The binder covers a surface of Ribonuclease M5 where a glycine-rich loop runs beside a hydrophobic patch, with charged side chains from the neighbouring helices around them.

Target sequence: MREKIQEVIVVEGRDDTTRLQEVYDVDTIETNGSAVSKQTIERIKRAQETRGVIILTDPDYPGDRIRAIVEEQVKGCKHAYLPRAEAKDKRGKIGVEHASPATIRRVLEALYEQRVETDMPLVTRQMVLEADLIGGPDAARRRKRLGVLLRIGEPNAKQFVKRVEALRVTIEEWERALAQLEEENH

Starting minibinder, 66 residues: SLEPEFLIDVYDQLTGGEDDASDEEKAEYIRTASAGELLELFAKLSPEDQEFLIEIIERYLRRVAQ

Predicted complex (target, then binder):
């Protein structure tokens, strides 16, 4: 019935695990707080070496901090980013456990549609600056919307550039996302 | 005076953006920091990140001069 995921998914808590297991046959590692213990990091390293790891945390500040801590210490993890609007309950509480099954499937399936290494030109940090996405009026709002369109999350100004580079966003993807953003703003 | 949104983005570039400071705290930090404090943060950046931050500042200044 449920599709099996090979990778271990790093989440923040048991409610996230429960929600994911309603959609997939999947194993998780729960960090249970922003202070990711040394023992938890070693478990994630072992999982990465054997099965691979996907990091899927709440699309909020504590969740982004957990992601950064794990990324710094465990190389090669895949990243899944939930849009904030798709991870809210009716009271506005943010969490992976509030995401619909359809949203969970879409976000995780996108990881397996990774582009084959090609000669396609990649977005540079200069292009990000030229799009007025850093330090300009409305830059934070535009970065958040582009992050959703590009499926890189909703990062701050430093992390936006880092993620665009690390996730190898192509100029074609970039131009499509910018065109959509401009269409929405008129 | 410098726009708060610019100060916030400069803060994130200087510090890496991995803290839980509020937007107001970030802007106020940059607005009130001594030259020595800012230089220390800047000096910790890679040459590429230093160059990029300078370009961010220069682009902002050209925009507000119009």
């Amino acid at each position: 019935m449920r599709e099996k995921i090979q990778e271990v998914i790093v989440v923040e808590g048991r409610d996230d695990t429960t929600r994911l297991q309603e959609v997939y046959d999947v194993d998780t590692i729960e960090t249970n707080g922003s202070a990711v213990s040394k023992q938890t990091i070693e478990r994630i390293k072992r999982a990465q070496e054997t099965r691979g790891v996907i990091i899927l945390t709440d699309p909020d500040y504590p969740g982004d901090r957990i992601r950064a801590i794990v990324e710094e210490q465990v190389k090669g993890c895949k990243h899944a980013y939930l849009p904030r609007a798709e991870a809210k309950d009716k009271r506005g509480k943010i969490g992976v456990e509030h995401a619909s099954p359809a949203t969970i499937r879409r976000v995780l399936e996108a990881l397996y549609e990774q582009r084959v290494e090609t000669d396609m030109p990649l977005v540079t940090r200069q292009m990000v600056l030229e799009a007025d996405l850093i330090g300009g009026p409305d830059a934070a709002r535009r970065r958040k919307r582009l992050g959703v369109l590009l499926r890189i999350g909703e990062p701050n100004a430093k992390q936006f550039v880092k993620r665009v580079e690390a996730l190898r966003v192509t100029i074609e993807e970039w131009e499509r996302a910018l065109a959509q953003l401009e269409e929405e703003n008129h | 005076s410098l726009e708060p949104e610019f100060l916030i983005d400069v803060y994130d570039q200087l510090t890496g953006g991995e803290d839980d400071a509020s937007d107001e705290e970030k802007a106020e930090y940059i607005r009130t920091a001594s030259a020595g404090e800012l230089l220390e943060l800047f000096a910790k950046l890679s040459p590429e990140d230093q160059e990029f931050l300078i370009e961010i500042i220069e682009r902002y200044l050209r925009r507000v001069a119009q």

The binder's first helix lies along target Gly135 to Pro137, the loop after it reaches toward target Tyr61, and its fourth helix covers target Leu129 and Ile134. All structures and outcomes here are computed predictions, with no experiment to confirm them. Each round makes changes to the current lead, the best binder design so far.

Round 1 puts isoleucine in place of Gly16, aspartate in place of Glu18 and valine in place of Asp49, which appears to compromise predicted binding. Asp18 gains a salt bridge to target Arg65, but Val49 cannot keep those to target Arg125 and Lys158. No single change can be blamed.

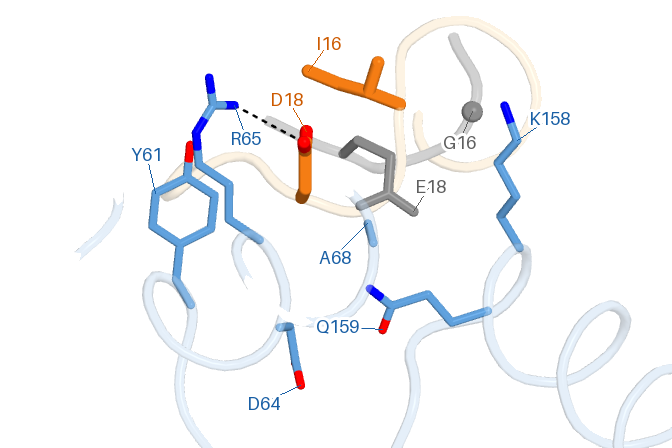
Aspartate in place of Glu18 and isoleucine in place of Gly16 near target Tyr61, Arg65 and Lys158, with old side chains gray, new ones orange and target residues blue. These views use one predicted model apiece and draw its polar contacts as dashes; the text follows the consensus of the predictions, so the two can differ.

Round 2 has glutamine in place of Asp49 and valine in place of Ile56, and one would expect it to bind about as tightly as the current lead. Val56 still rests on target Leu129 and Ile134. The salt bridges at position 49 vanish again, suggesting that they are dispensable.

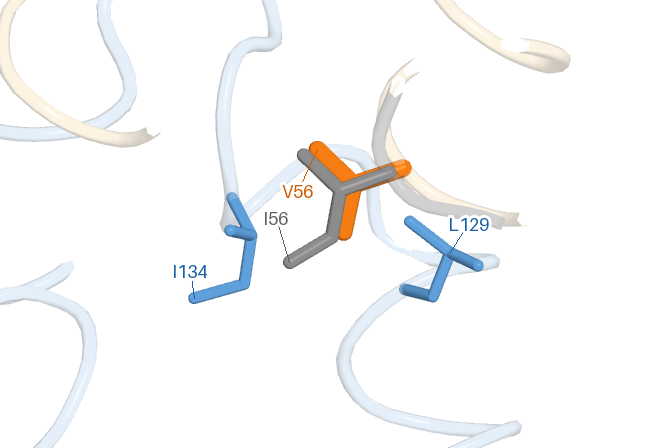
Valine in place of Ile56, beside target Leu129 and Ile134.

In round 3, with glutamine in place of Glu5 and leucine in place of Glu18, the modelled interface is likely better than the current lead's. Gln5 gives up hydrogen bonds to the target backbone and lies against Gly136 and Pro137. Leu18 trades a hydrogen bond with target Gln159 for contact with target Asp64 and Arg65. Shedding negative charge near target Asp138 and Asp64 may help. Both changes carry forward.

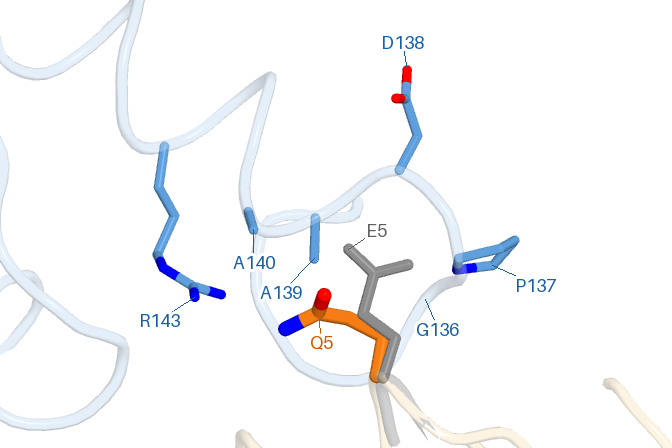
Glutamine in place of Glu5, beside target Gly136, Pro137 and Asp138.

Round 4 tries tyrosine in place of Gln13 and tryptophan in place of Gly16, with no real difference predicted for complex formation. Trp16 spreads over target Lys158, Gln159 and Lys162, while hydrogen bonds from Gln13 to target Ala157 and from Gly17 to target Asn156 disappear. Gains and losses may cancel.

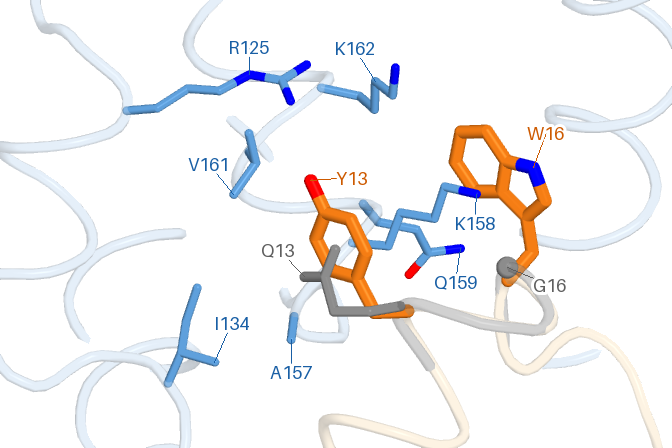
Tyrosine in place of Gln13 and tryptophan in place of Gly16, near target Ala157, Lys158 and Lys162.

After lysine in place of Phe6 and arginine in place of Asp23, round 5 shows a large loss in predicted affinity. Phe6 sits against target Gly135 in the current lead, but the variant cannot be placed reliably, so no new contacts are available to explain the loss.

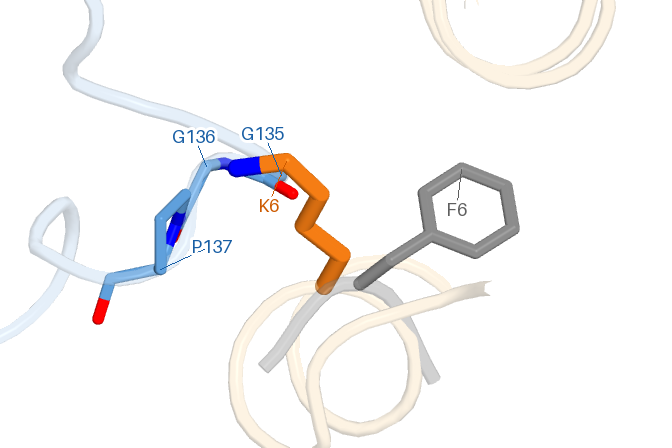
Lysine in place of Phe6, overlaid on the earlier design's pose beside target Gly135, Gly136 and Pro137.

In round 6, tyrosine in place of Phe6 and glutamate in place of Arg59 appear to compromise modelled binding severely. Tyr6 stays against target Gly135. Glu59 loses the arginine's salt bridge to target Asp132 and its hydrogen bond to the backbone of target Leu129. Reversing the charge beside an aspartate is the likelier cause.

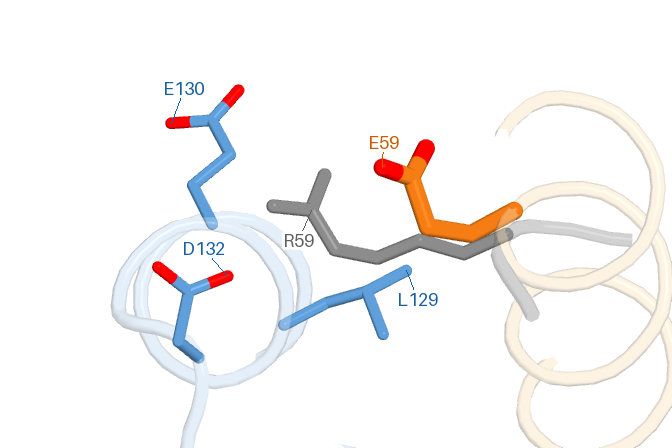
Glutamate in place of Arg59, beside target Leu129, Glu130 and Asp132.

Round 7 has arginine in place of Glu3, lysine in place of Leu18 and lysine in place of Arg63, and one would expect weaker binding. Lys63 pairs with target Asp132, but Lys18 loses the leucine's contacts with target Asp64 and Arg65, which may outweigh that gain.

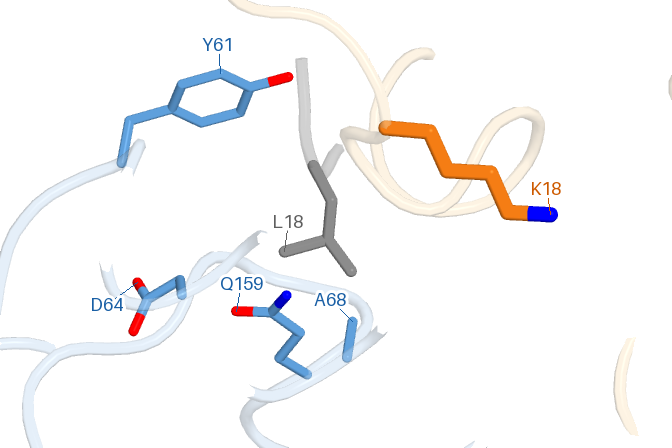
Lysine in place of Leu18, near target Tyr61, Asp64 and Ala68.

With glutamate in place of Asp19 and serine in place of Arg59, round 8's computed interface is likely worse. Position 19 has little contact to lose. Serine still touches target Leu129 but offers no charge to target Asp132, which again points to the missing arginine.

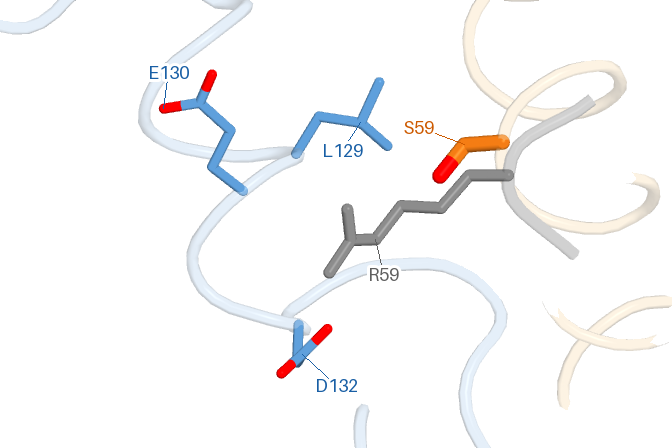
Serine in place of Arg59, beside target Leu129, Glu130 and Asp132.

Round 9 brings serine in place of Asp12 and lysine in place of Leu45, and the predicted consequence for complex formation is a loss. Ser12 keeps the contact with target Asn156, and position 45 gives up only a glancing touch on target Lys158. The contacts leave this result unexplained.

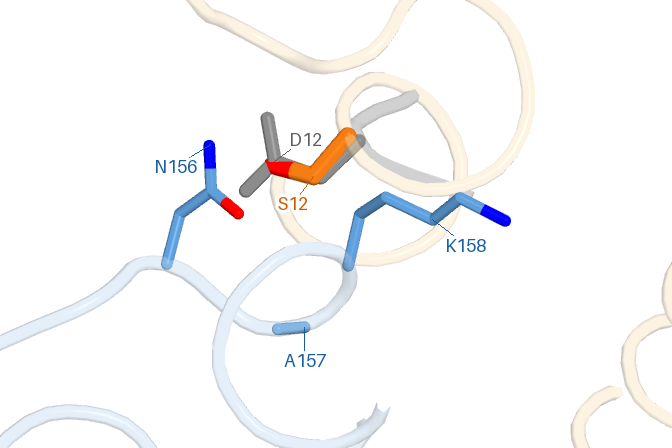
Serine in place of Asp12, beside target Asn156, Ala157 and Lys158.

After leucine in place of Glu3, valine in place of Gln5 and asparagine in place of Arg59, round 10 falls far below the current lead in predicted affinity. Val5 shifts onto target Gly135, and Phe6 loses its contact there. Binder Arg63 takes over the salt bridge to target Asp132, apparently without making up for the disruption.

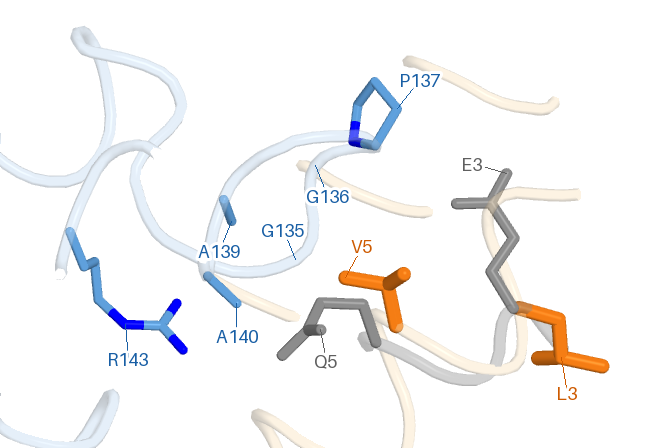
Valine in place of Gln5 and leucine in place of Glu3, along target Gly135, Gly136 and Pro137.

In round 11, isoleucine in place of Gln13 and phenylalanine in place of Leu18 appear neutral for predicted binding. Ile13 lies against target Ala157 and Lys158 without the glutamine's hydrogen bond, and Phe18 reaches target Ala68. Both positions seem to tolerate hydrophobic side chains.

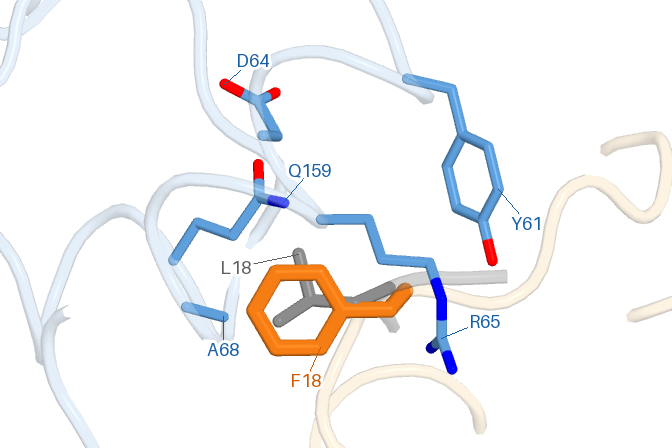
Phenylalanine in place of Leu18, near target Tyr61, Asp64, Arg65 and Ala68.

Round 12 has lysine in place of Glu48 and methionine in place of Glu55, and one would expect it to bind more tightly than the current lead. Lys48 forms a salt bridge with target Glu165 and lies along target Arg125 despite their like charges. Met55 settles onto target Gln126 and Leu129, where glutamate only grazes the leucine. The new ion pair, the nonpolar packing or both could account for the gain, and both changes are kept.

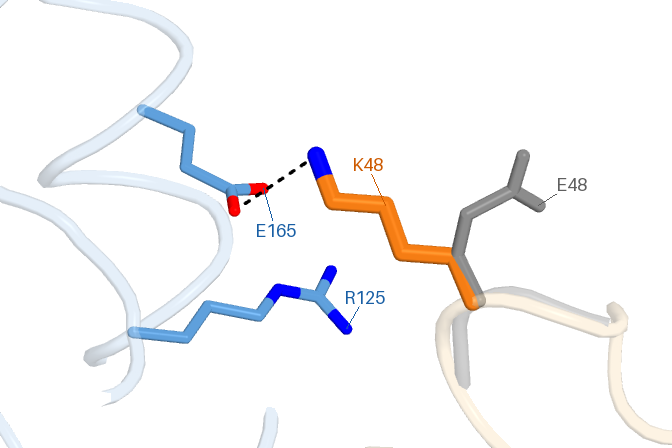
Lysine in place of Glu48, with target Arg125 and Glu165.

With asparagine in place of Gln5 and tyrosine in place of Phe6, round 13's modelled interface is likely worse. The shorter Asn5 hydrogen-bonds to the backbone of target Pro137 but no longer packs against that loop, while Tyr6 stays on target Gly135. The lost packing may matter, though the tyrosine cannot be ruled out.

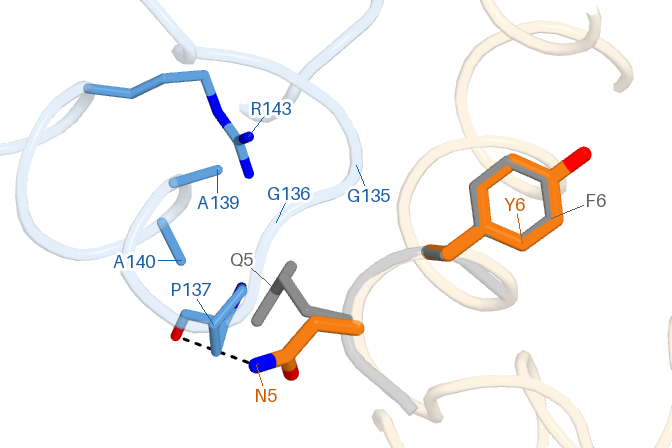
Asparagine in place of Gln5 and tyrosine in place of Phe6, along target Gly135, Gly136 and Pro137.

Round 14 brings alanine in place of Leu7, methionine in place of Gln13 and arginine in place of Tyr29, and the predicted consequence for complex formation is a gain. Met13 drops the hydrogen bond to target Ala157 and stays against target Lys158, whose hydrocarbon stem may suit it. Positions 7 and 29 make no lasting contact before or after, but could act through the binder's fold. All three changes carry forward.

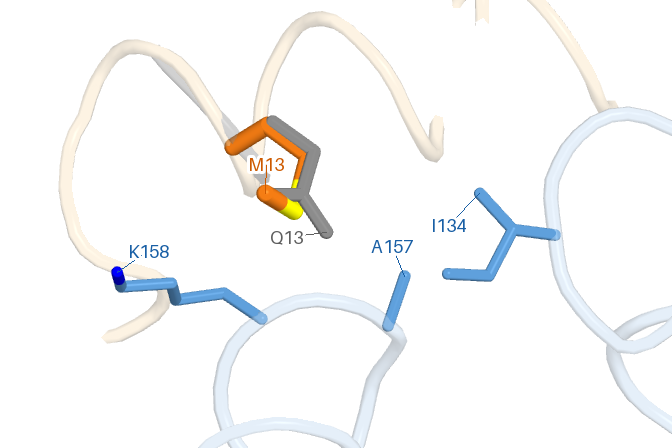
Methionine in place of Gln13, near target Ile134, Ala157 and Lys158.

After valine in place of Asp9 and tryptophan in place of Gly16, round 15 shows a steep drop in computed affinity. Val9 still touches target Ile134 and Ala157, but loses the salt bridge to target Arg143 and the hydrogen bond to the backbone of target Gly135. Since Trp16 is tolerated in round 4, the missing carboxylate is the stronger suspect.

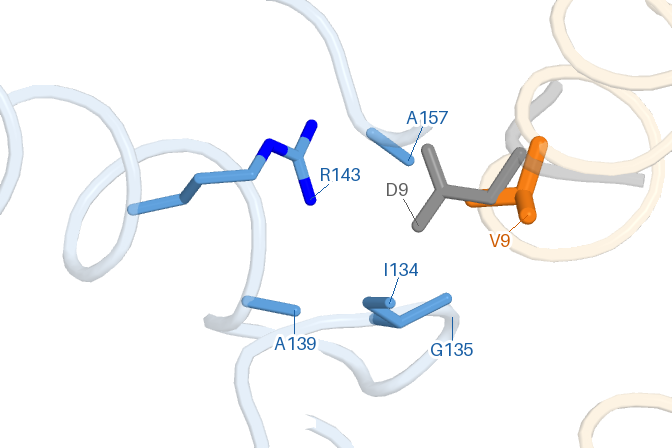
Valine in place of Asp9, among target Ile134, Gly135, Arg143 and Ala157.

In round 16, glutamate in place of Asp19 and phenylalanine in place of Ile56 appear to weaken predicted binding greatly. Phe56 touches target Leu129 and Gly135 as well as Ile134, while binder Gly17 loses its hydrogen bond to target Asn156. The larger ring may nudge the binder out of position, although Glu19 also features in the loss in round 8.

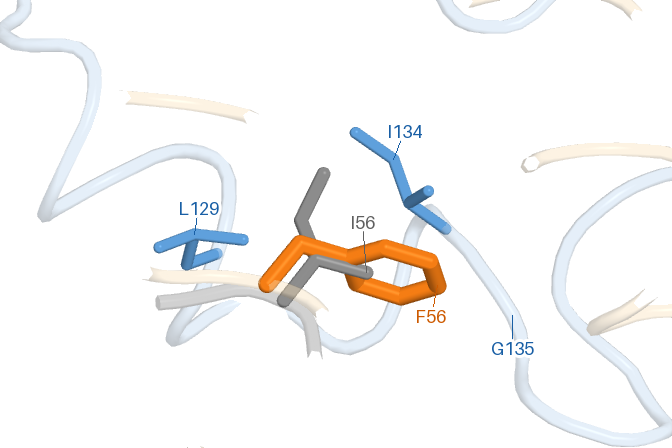
Phenylalanine in place of Ile56, beside target Leu129, Ile134 and Gly135.

The best design overall comes from round 14 and includes the changes from rounds 3 and 12. It is predicted to be far better than the start, and its interface is modelled with confidence.

Final sequence: SLEPQFAIDVYDMLTGGLDDASDEEKAERIRTASAGELLELFAKLSPKDQEFLIMIIERYLRRVAQ

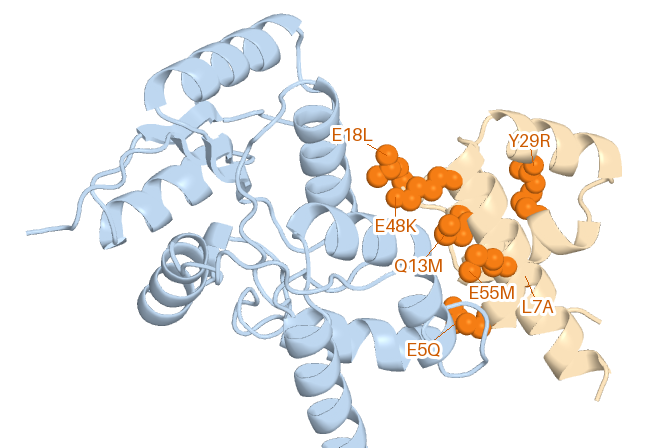
The whole final complex, with the target pale blue, the binder pale orange and side chains that differ from the start as orange spheres.

Because every round combines changes, the preferences at single positions are inferences. The predictions favor two charged anchors on the binder: Asp9 facing target Arg143 and the Gly135 backbone, and Arg59 facing target Asp132. Over the target's Leu129 and Ile134 patch they favor nonpolar side chains, with methionine at 55 and a compact isoleucine or valine at 56, beside Phe52, which is never varied. Gln5 and Phe6 suit the target's glycine-rich loop, Met13 lies along target Lys158, position 18 does well with leucine or phenylalanine, and Lys48 reaches target Glu165. The salt bridges of Asp49 seem optional. The predictions disfavor designs that remove either anchor, put lysine at 6 or 18, shorten Gln5, or crowd position 56 with an aromatic ring.